# A minibinder against a DUF433 protein from Moorena

The target, a DUF433 domain-containing protein from unclassified Moorena (possibly one domain of it): MSIQQITTEYIAIDPDYCYGKPRIAGTRMPVAAIAEMYLEMKESLEEIAHKYDLSLAQVHGAMAYYTKGNREQGTGNRE

The starting 84-residue minibinder: SSALSAKAISKVPEILIVAFSKKDLKGADVFDKIDELEDSLKDVSSPEEVAEKIIEIGKELGAEEEAEEAAEKAVEKIKEIEEE

In silico complex, binder last:
Amino acid sequence: MSIQQITTEYIAIDPDYCYGKPRIAGTRMPVAAIAEMYLEMKESLEEIAHKYDLSLAQVHGAMAYYTKGNREQGTGNRE
Amino acid sequence: SSALSAKAISKVPEILIVAFSKKDLKGADVFDKIDELEDSLKDVSSPEEVAEKIIEIGKELGAEEEAEEAAEKAVEKIKEIEEE
């Protein structure tokens, strides 16, 4: 199963909203915010999900999407 | 230009969510304040105005230290984006 199928189920990308930045579908939660809370602030995904009333599937989906995007960003994507 | 770009403004919700996660707040309250903030930002044209509104939210949530940090980060990011 491709990452885009998981992304479609849990992650919304809309060119007309937030410059096409990914967010958890049905919420205002940006993928980048979840990644920072988990990776930089060391919050567990369970804590993040509980705090913002999200499912574990949603937060795991966001991290999966972030990991793919972060790998592509490492190619020197600017601003 | 006279208005802040949508790209710059789009960074503000991310910064707030991360900053306020340090405080024991209800996520719904944070999202409600972000909604109010985004509506109020339609007419602002300076990073300093954005910072003022972030600080106001921090007072309402009882998270002033977190809001001051978020405001500083938001101003820095907005200026970086607008100056390029």
């Amino acid at each position: 199963m491709s990452i885009q199928q998981i992304t479609t189920e849990y992650i919304a990308i809309d060119p007309d909203y937030c410059y096409g930045k990914p967010r958890i579908a049905g919420t205002r939660m940006p993928v980048a915010a979840i990644a920072e809370m988990y990776l930089e602030m060391k919050e567990s995904l369970e804590e993040i999900a509980h705090k913002y009333d999200l499912s574990l599937a949603q937060v795991h989906g966001a991290m999966a999407y972030y990991t793919k995007g972060n790998r592509e960003q490492g190619t020197g994507n600017r601003e | 230009s006279s208005a802040l770009s949508a790209k710059a403004i789009s960074k503000v919700p991310e910064i707030l969510i991360v900053a306020f996660s340090k405080k024991d707040l209800k996520g719904a309250d944070v999202f409600d304040k972000i909604d109010e903030l985004e509506d109020s930002l339609k007419d602002v044209s300076s990073p300093e105005e954005v910072a003022e509104k972030i600080i106001e939210i921090g007072k309402e949530l009882g998270a002033e230290e977190e809001a001051e940090e978020a405001a500083e980060k938001a101003v820095e990011k907005i200026k970086e984006i607008e100056e390029e």

The site combined nonpolar target side chains (M29, P30, A33, M37, M41) with the aromatic Y19 and Y52 and the charged K21, R28, E36, E43 and K51. The binder met it with helix 1, helix 2 and the loop between them. All structures and outcomes here were computed, so experiments might show something different.

Each candidate carried binder replacements made in the parent sequence, meaning the best design up to that point.

## Helix 1 and the adjoining loop

The L4I/K7E/E14G/V18I replacements compromised predicted affinity for the target. I18 added packing against target M37, but E7 let go of target Y19, and G14 could not keep the salt bridge to target K21. Binder S21 also lost its hydrogen bond to target E43, while position 4 stayed off the interface. These losses may have outweighed the extra packing.

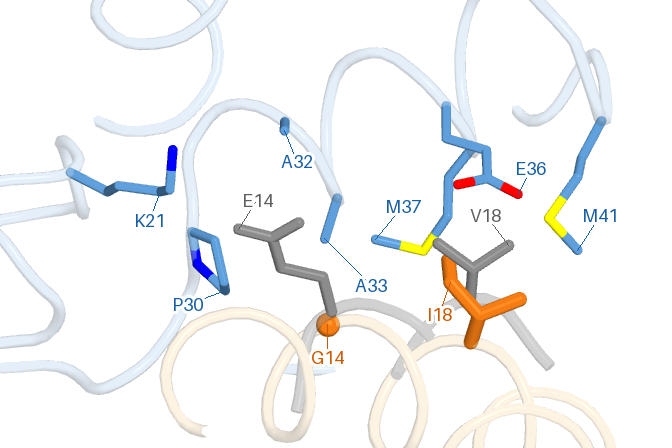
V18I and E14G near target K21, P30, A33 and M37, with old side chains gray, new ones orange and target residues blue. Each close-up shows one of several predicted models, with close polar atoms joined by dashes; a bond that most other predictions lack is treated as absent in the text.

The L25E candidate's predicted affinity sank below that of the parent sequence. The loop leucine had only grazed target K51, yet with glutamate the binder could not be placed reliably. So light a contact did not explain the decline.

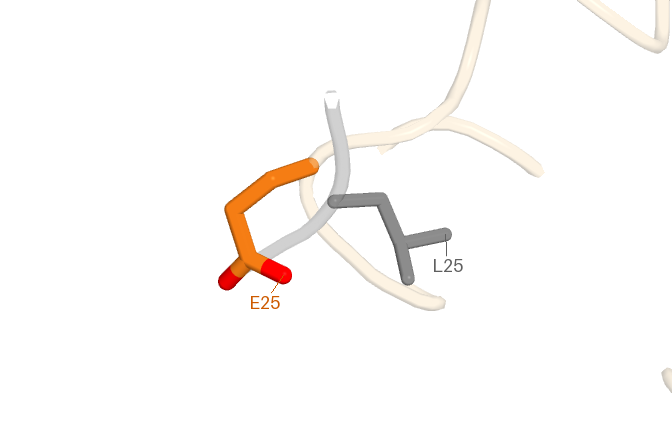
L25E, with no target residue near enough to be drawn.

The S10A/I17L candidate was predicted to bind more tightly and became the parent sequence. In helix 1, A10 settled against target C18, where serine had only brushed target Y19 and K21. L17 kept target M29, P30 and Y52 but gave up A33 and M37. Binder V18 picked up target M37 and binder V30 reached target Y52, although binder K7 lost its backbone hydrogen bond to target Y19. The nonpolar side chains may have fitted together better overall.

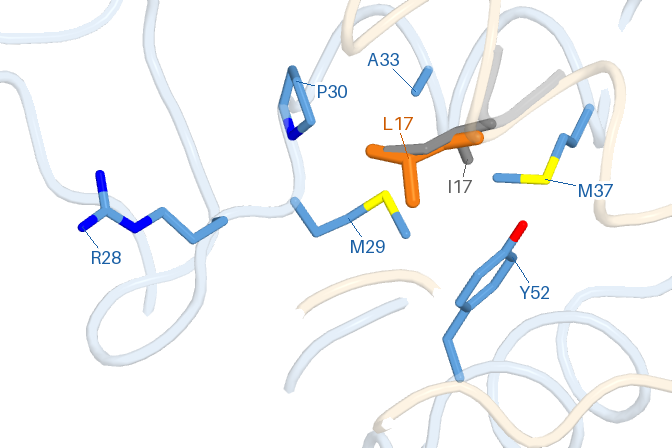
I17L among target M29, P30, A33, M37 and Y52.

The L17V/K26R replacements weakened modelled affinity. The shorter V17 traded target P30 for A33 and M37, and the contacts recently gained by binder V18 and V30 disappeared. In the loop, R26 skimmed target K51 just as lysine had. Position 17 therefore seemed the likelier cause, although it was not tested alone.

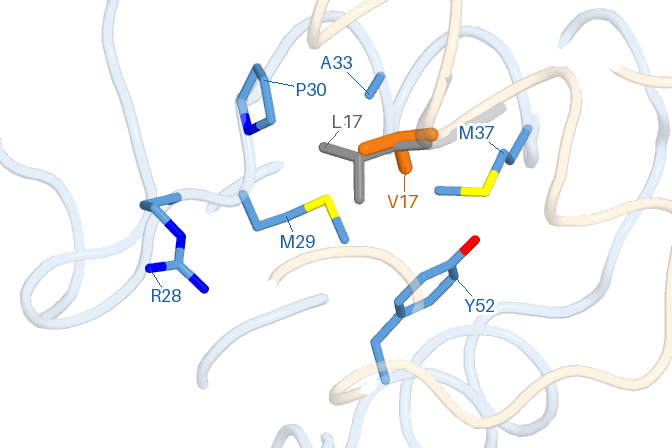
L17V beside target M29, P30, A33, M37 and Y52.

The A10Q/E14G/K22E/A28M candidate's computed affinity fell far below that of the parent sequence, and no dependable bound arrangement emerged. Previously, binder A10 had touched target C18, binder E14 had paired with target K21, and binder K22 had rested on target M41. Position 28 had made no lasting contact. With several interactions disturbed together, no single replacement could be blamed.

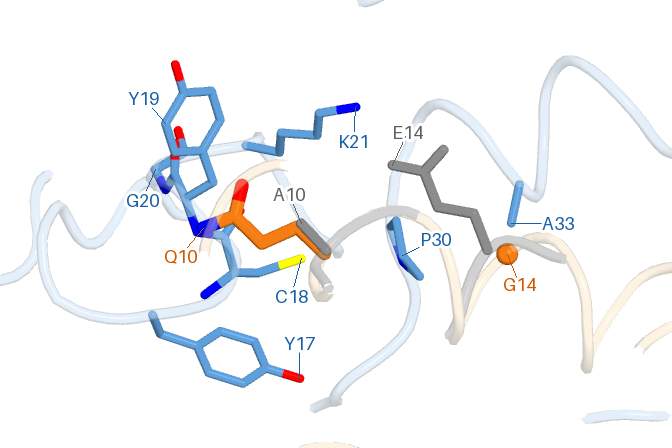
E14G and A10Q, laid onto the earlier design's pose, near target C18, Y19, K21 and P30.

The S21V candidate was predicted to bind far less tightly than the parent sequence, and its placement was uncertain. This helix 1 serine had lain against target M37 and Y52, with a hydrogen bond to target E43 and backbone hydrogen bonds to target K51 and Y52. Valine has no hydroxyl and branches close to the backbone, so it plausibly both removed a polar interaction and crowded the spot.

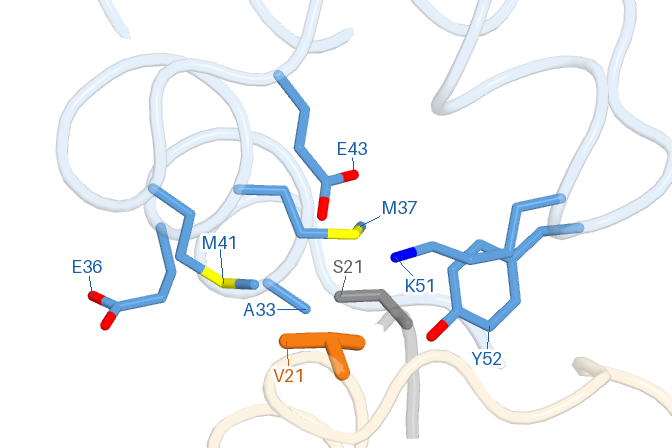
S21V among target M37, E43, K51 and Y52.

## The two helices around target M29, P30 and Y52

The A6W/F31V replacements severely compromised predicted affinity. In helix 1, W6 spread over target Y17 and Y19, where alanine had hardly reached. In helix 2, F31 had covered target R28, M29 and Y52, whereas V31 retained only Y52, and binder V30 lost its hold on that tyrosine. Thinner packing along helix 2 was a possible cause, though the bulky tryptophan could also have contributed.

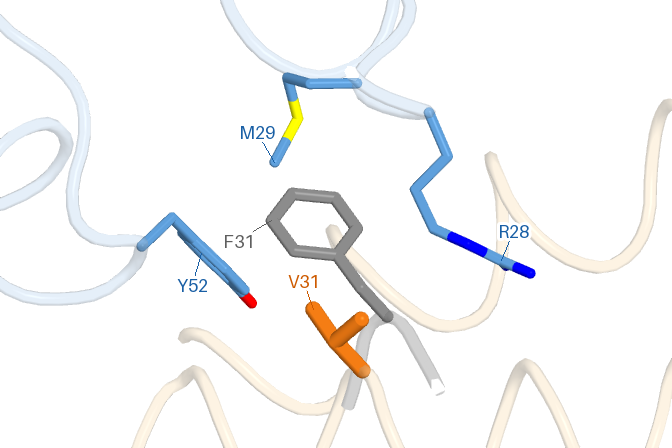
F31V facing target R28, M29 and Y52.

The V18N/F31Q candidate's expected affinity dropped far below that of the parent sequence, with no trustworthy model of the complex. Binder V18 had sat against target A33, E36, M37 and M41, and binder F31 against target R28, M29 and Y52. Amides are costly to bury without hydrogen-bond partners, which probably made them a poor match for these largely nonpolar surfaces.

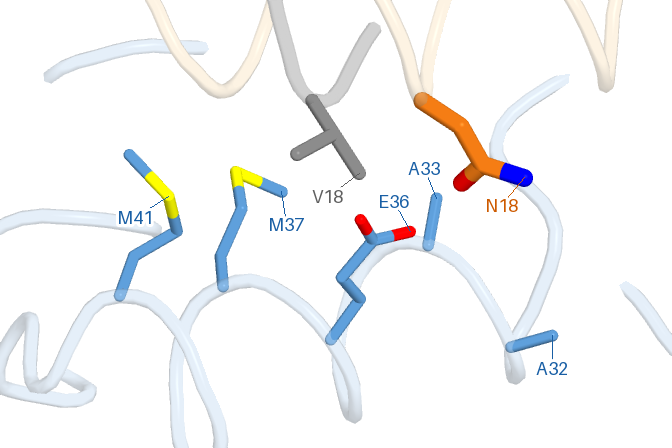
V18N near target A33, E36, M37 and M41.

The E14V/L25I candidate bound more tightly in the model and was carried forward. V14 exchanged the salt bridge to target K21 for broader packing across target P30, A32 and A33, a patch suited to a small nonpolar group. I25 made a backbone hydrogen bond to target K51, as did binder F20, and binder K22 bonded to the backbone of target M41. Binder V18 and S21 lost some packing, perhaps offset by a better-seated loop.

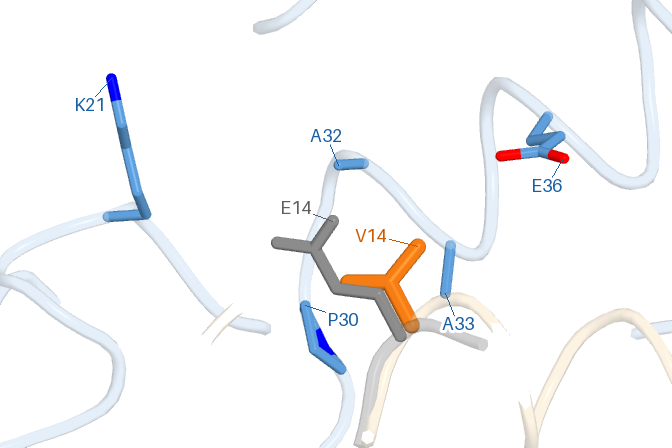
E14V beside target K21, P30, A32 and A33.

The V30I/F31L replacements left predicted affinity about unchanged and were not kept. I30 pressed against target Y52, which valine had only grazed, while L31 kept Y52 but lost target R28 and M29. Binder A10 and E38 gained packing on target K21 and Y19, respectively. Phenylalanine was thus dispensable here, possibly because other contacts compensated.

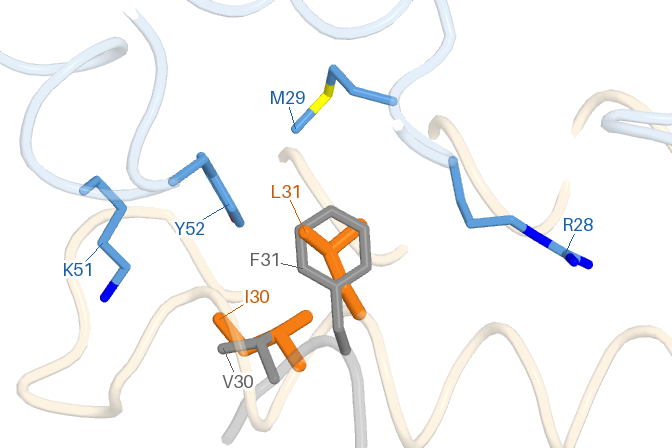
F31L and V30I near target R28, M29, K51 and Y52.

The A10E/F31M candidate's computed affinity stayed roughly level with the parent sequence, which was retained. E10 formed a salt bridge to target K21 and lay against target Y19, which alanine had scarcely reached in the parent. The long, flexible M31 preserved contact with target R28, M29 and Y52, while binder K22 slipped off target M41. The added charge pair brought no net gain in this combination.

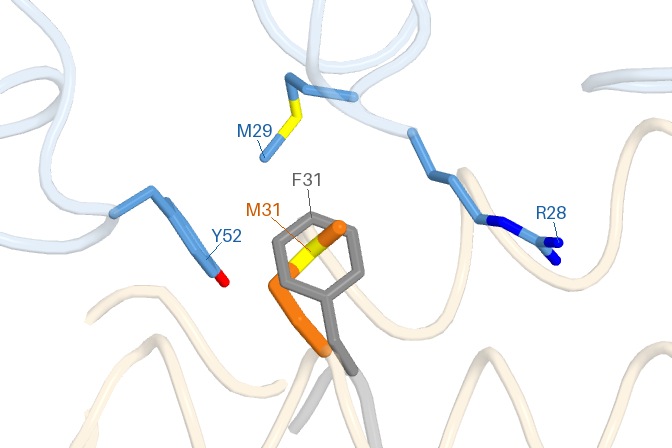
F31M against target R28, M29 and Y52.

## Helix 2 and target R28

The D35P replacement boosted predicted affinity and entered the parent sequence. Aspartate had formed a salt bridge with target R28, whereas proline packed against that arginine. Along helix 1, binder A10, P13 and V18 gained contact with target K21, Y19 and A33, respectively. Proline often disrupts helices, but here its rigid ring may have suited the arginine's hydrocarbon stem or adjusted how both helices sat.

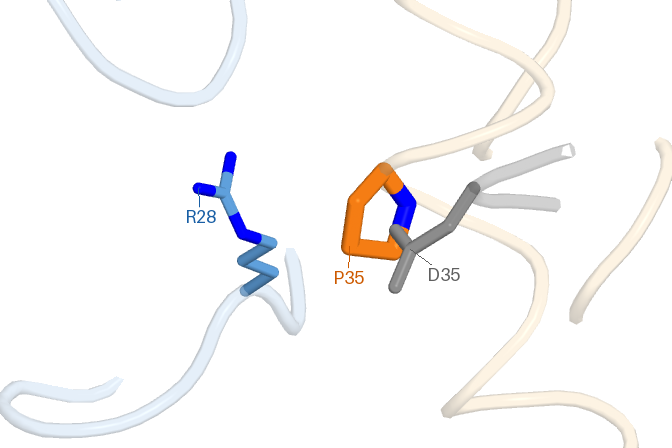
D35P next to target R28.

The L17M/I34E candidate's modelled affinity sank far below that of the parent sequence. E34 kept isoleucine's contact with target R28 and added a salt bridge, while M17 held target M29 and Y52 but lost P30 and A33. Poorer central packing or the cost of partly burying a carboxylate could have outweighed the new charge pair.

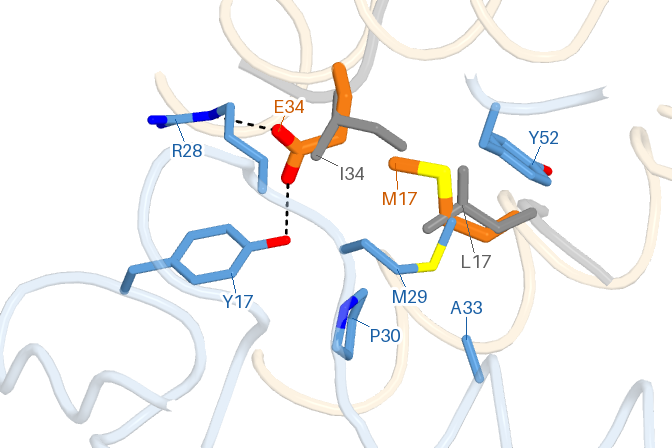
L17M and I34E near target R28, M29, P30, A33 and Y52.

The I25E/F31I candidate was expected to bind much less tightly than the parent sequence. Binder positions 25 and 20 both lost their backbone hydrogen bonds to target K51, and binder K22 left target E43. I31 kept target R28, M29 and Y52, losing only T27. Together with the earlier L25E result, this suggested that glutamate unsettled the loop, though isoleucine may have added to the damage.

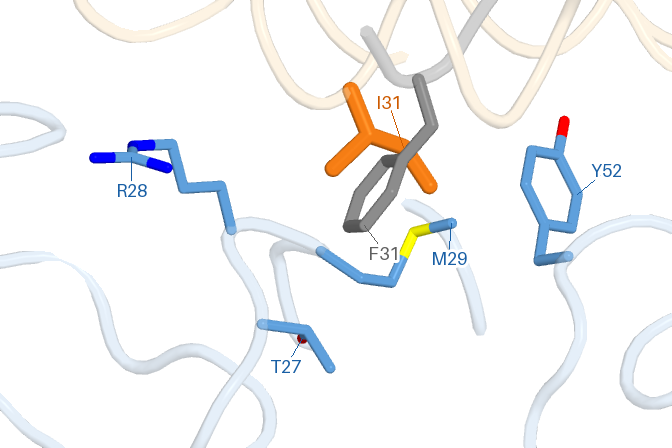
F31I beside target T27, R28, M29 and Y52.

## The charged rim and the surface around target Y52

The I9L/K11R/V14E/G27A replacements raised predicted affinity, and all were carried forward. L9 stayed on target Y19. R11 formed a salt bridge with target E36, despite approaching the like-charged target K21, whereas lysine had merely brushed target E79. E14 restored the bridge to target K21 at the expense of packing on A32 and A33. In helix 2, the added methyl of A27 turned a glancing contact into packing on target Y52 and D53. Together these gains seemed to outweigh contacts lost by binder L17 and F20.

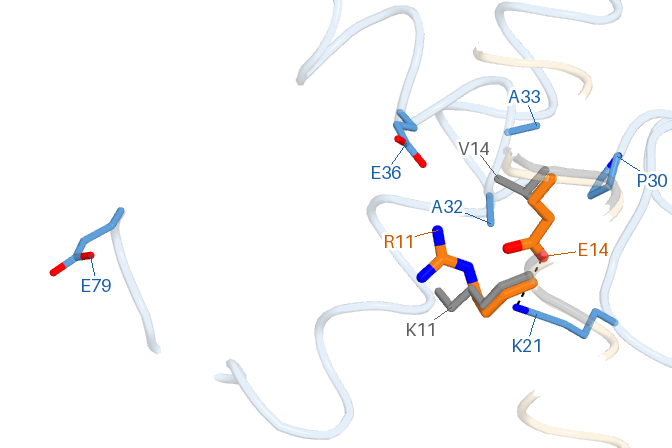
V14E and K11R near target K21, P30, E36 and E79.

The R11L/K22Y candidate's predicted affinity fell far beneath that of the parent sequence, and its position on the target was unresolved. Leucine could not reproduce the salt bridge from binder R11 to target E36, and tyrosine replaced a loop lysine that had lain against target E43. Removing positive charge beside these acidic residues was a plausible cause.

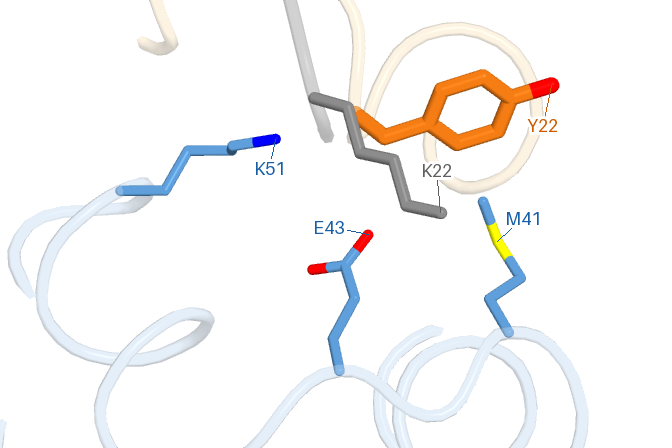
K22Y near target M41, E43 and K51.

The F31P candidate was computed to bind far more weakly than the parent sequence. P31 reached target Y52 but no longer R28 or M29, and binder A10 and A27 lost target K21 and D53, respectively. New contacts from binder L17 and A28 did not compensate. Since leucine had been tolerated alongside V30I with similarly reduced reach, proline may also have distorted helix 2.

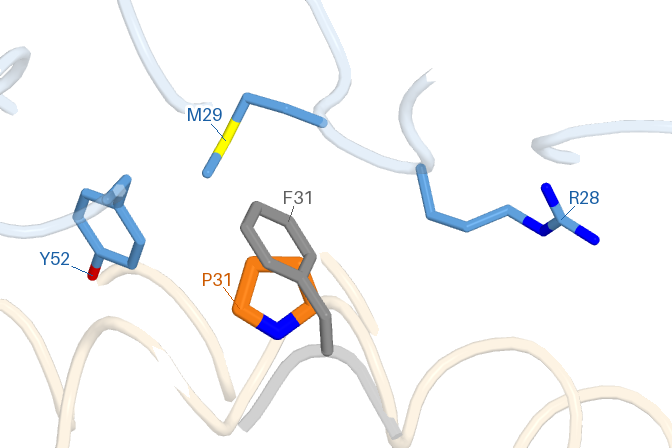
F31P facing target R28, M29 and Y52.

## The whole interface

The best design was the I9L/K11R/V14E/G27A candidate, predicted to bind far better than the start. In total it carried I9L/S10A/K11R/I17L/L25I/G27A/D35P, with position 14 back at glutamate.

Final sequence: SSALSAKALARVPEILLVAFSKKDIKAADVFDKIPELEDSLKDVSSPEEVAEKIIEIGKELGAEEEAEEAAEKAVEKIKEIEEE

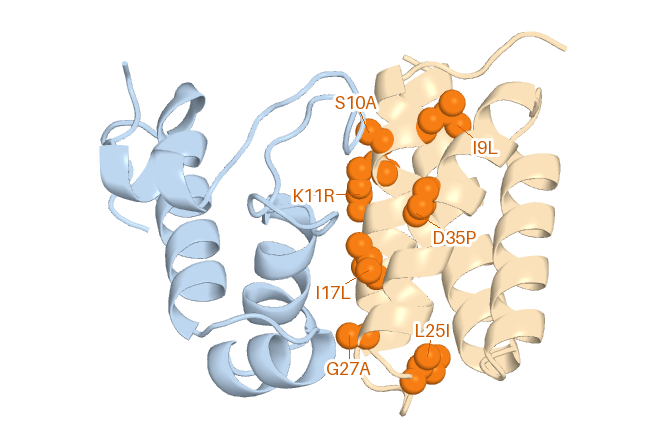
The final complex, with the target pale blue, the binder pale orange and side chains that differ from the start as orange spheres.

The predictions favored a nonpolar center: binder L17 on target M29, P30 and Y52, binder V18 on target A33, M37 and M41, and binder F31 on target R28, M29 and Y52. Methionine or leucine at position 31 was tolerated in combination with other replacements. Beside target R28, the models preferred binder P35 to aspartate, the only gain traced to a single replacement, with binder I34 packing and E38 supplying a salt bridge.

Around this center, they favored a small hydrogen-bonding serine at binder position 21 for target E43, and a nonpolar residue at 25, in the loop that held target K51 through backbone bonds. The best combination also had alanines at binder positions 10 and 27, and positive side chains at 11 and 22 facing target E36 and E43. Binder position 14 could use either glutamate to pair with target K21 or valine to cover the neighboring alanines.

On the binder, the predictions argued most directly against valine at 21, glutamate at 25 and proline at 31. Glycine at 14, valine or methionine at 17, amides at 18 and 31, valine or isoleucine at 31, and glutamate at 34 also warranted caution, although each appeared only alongside other replacements.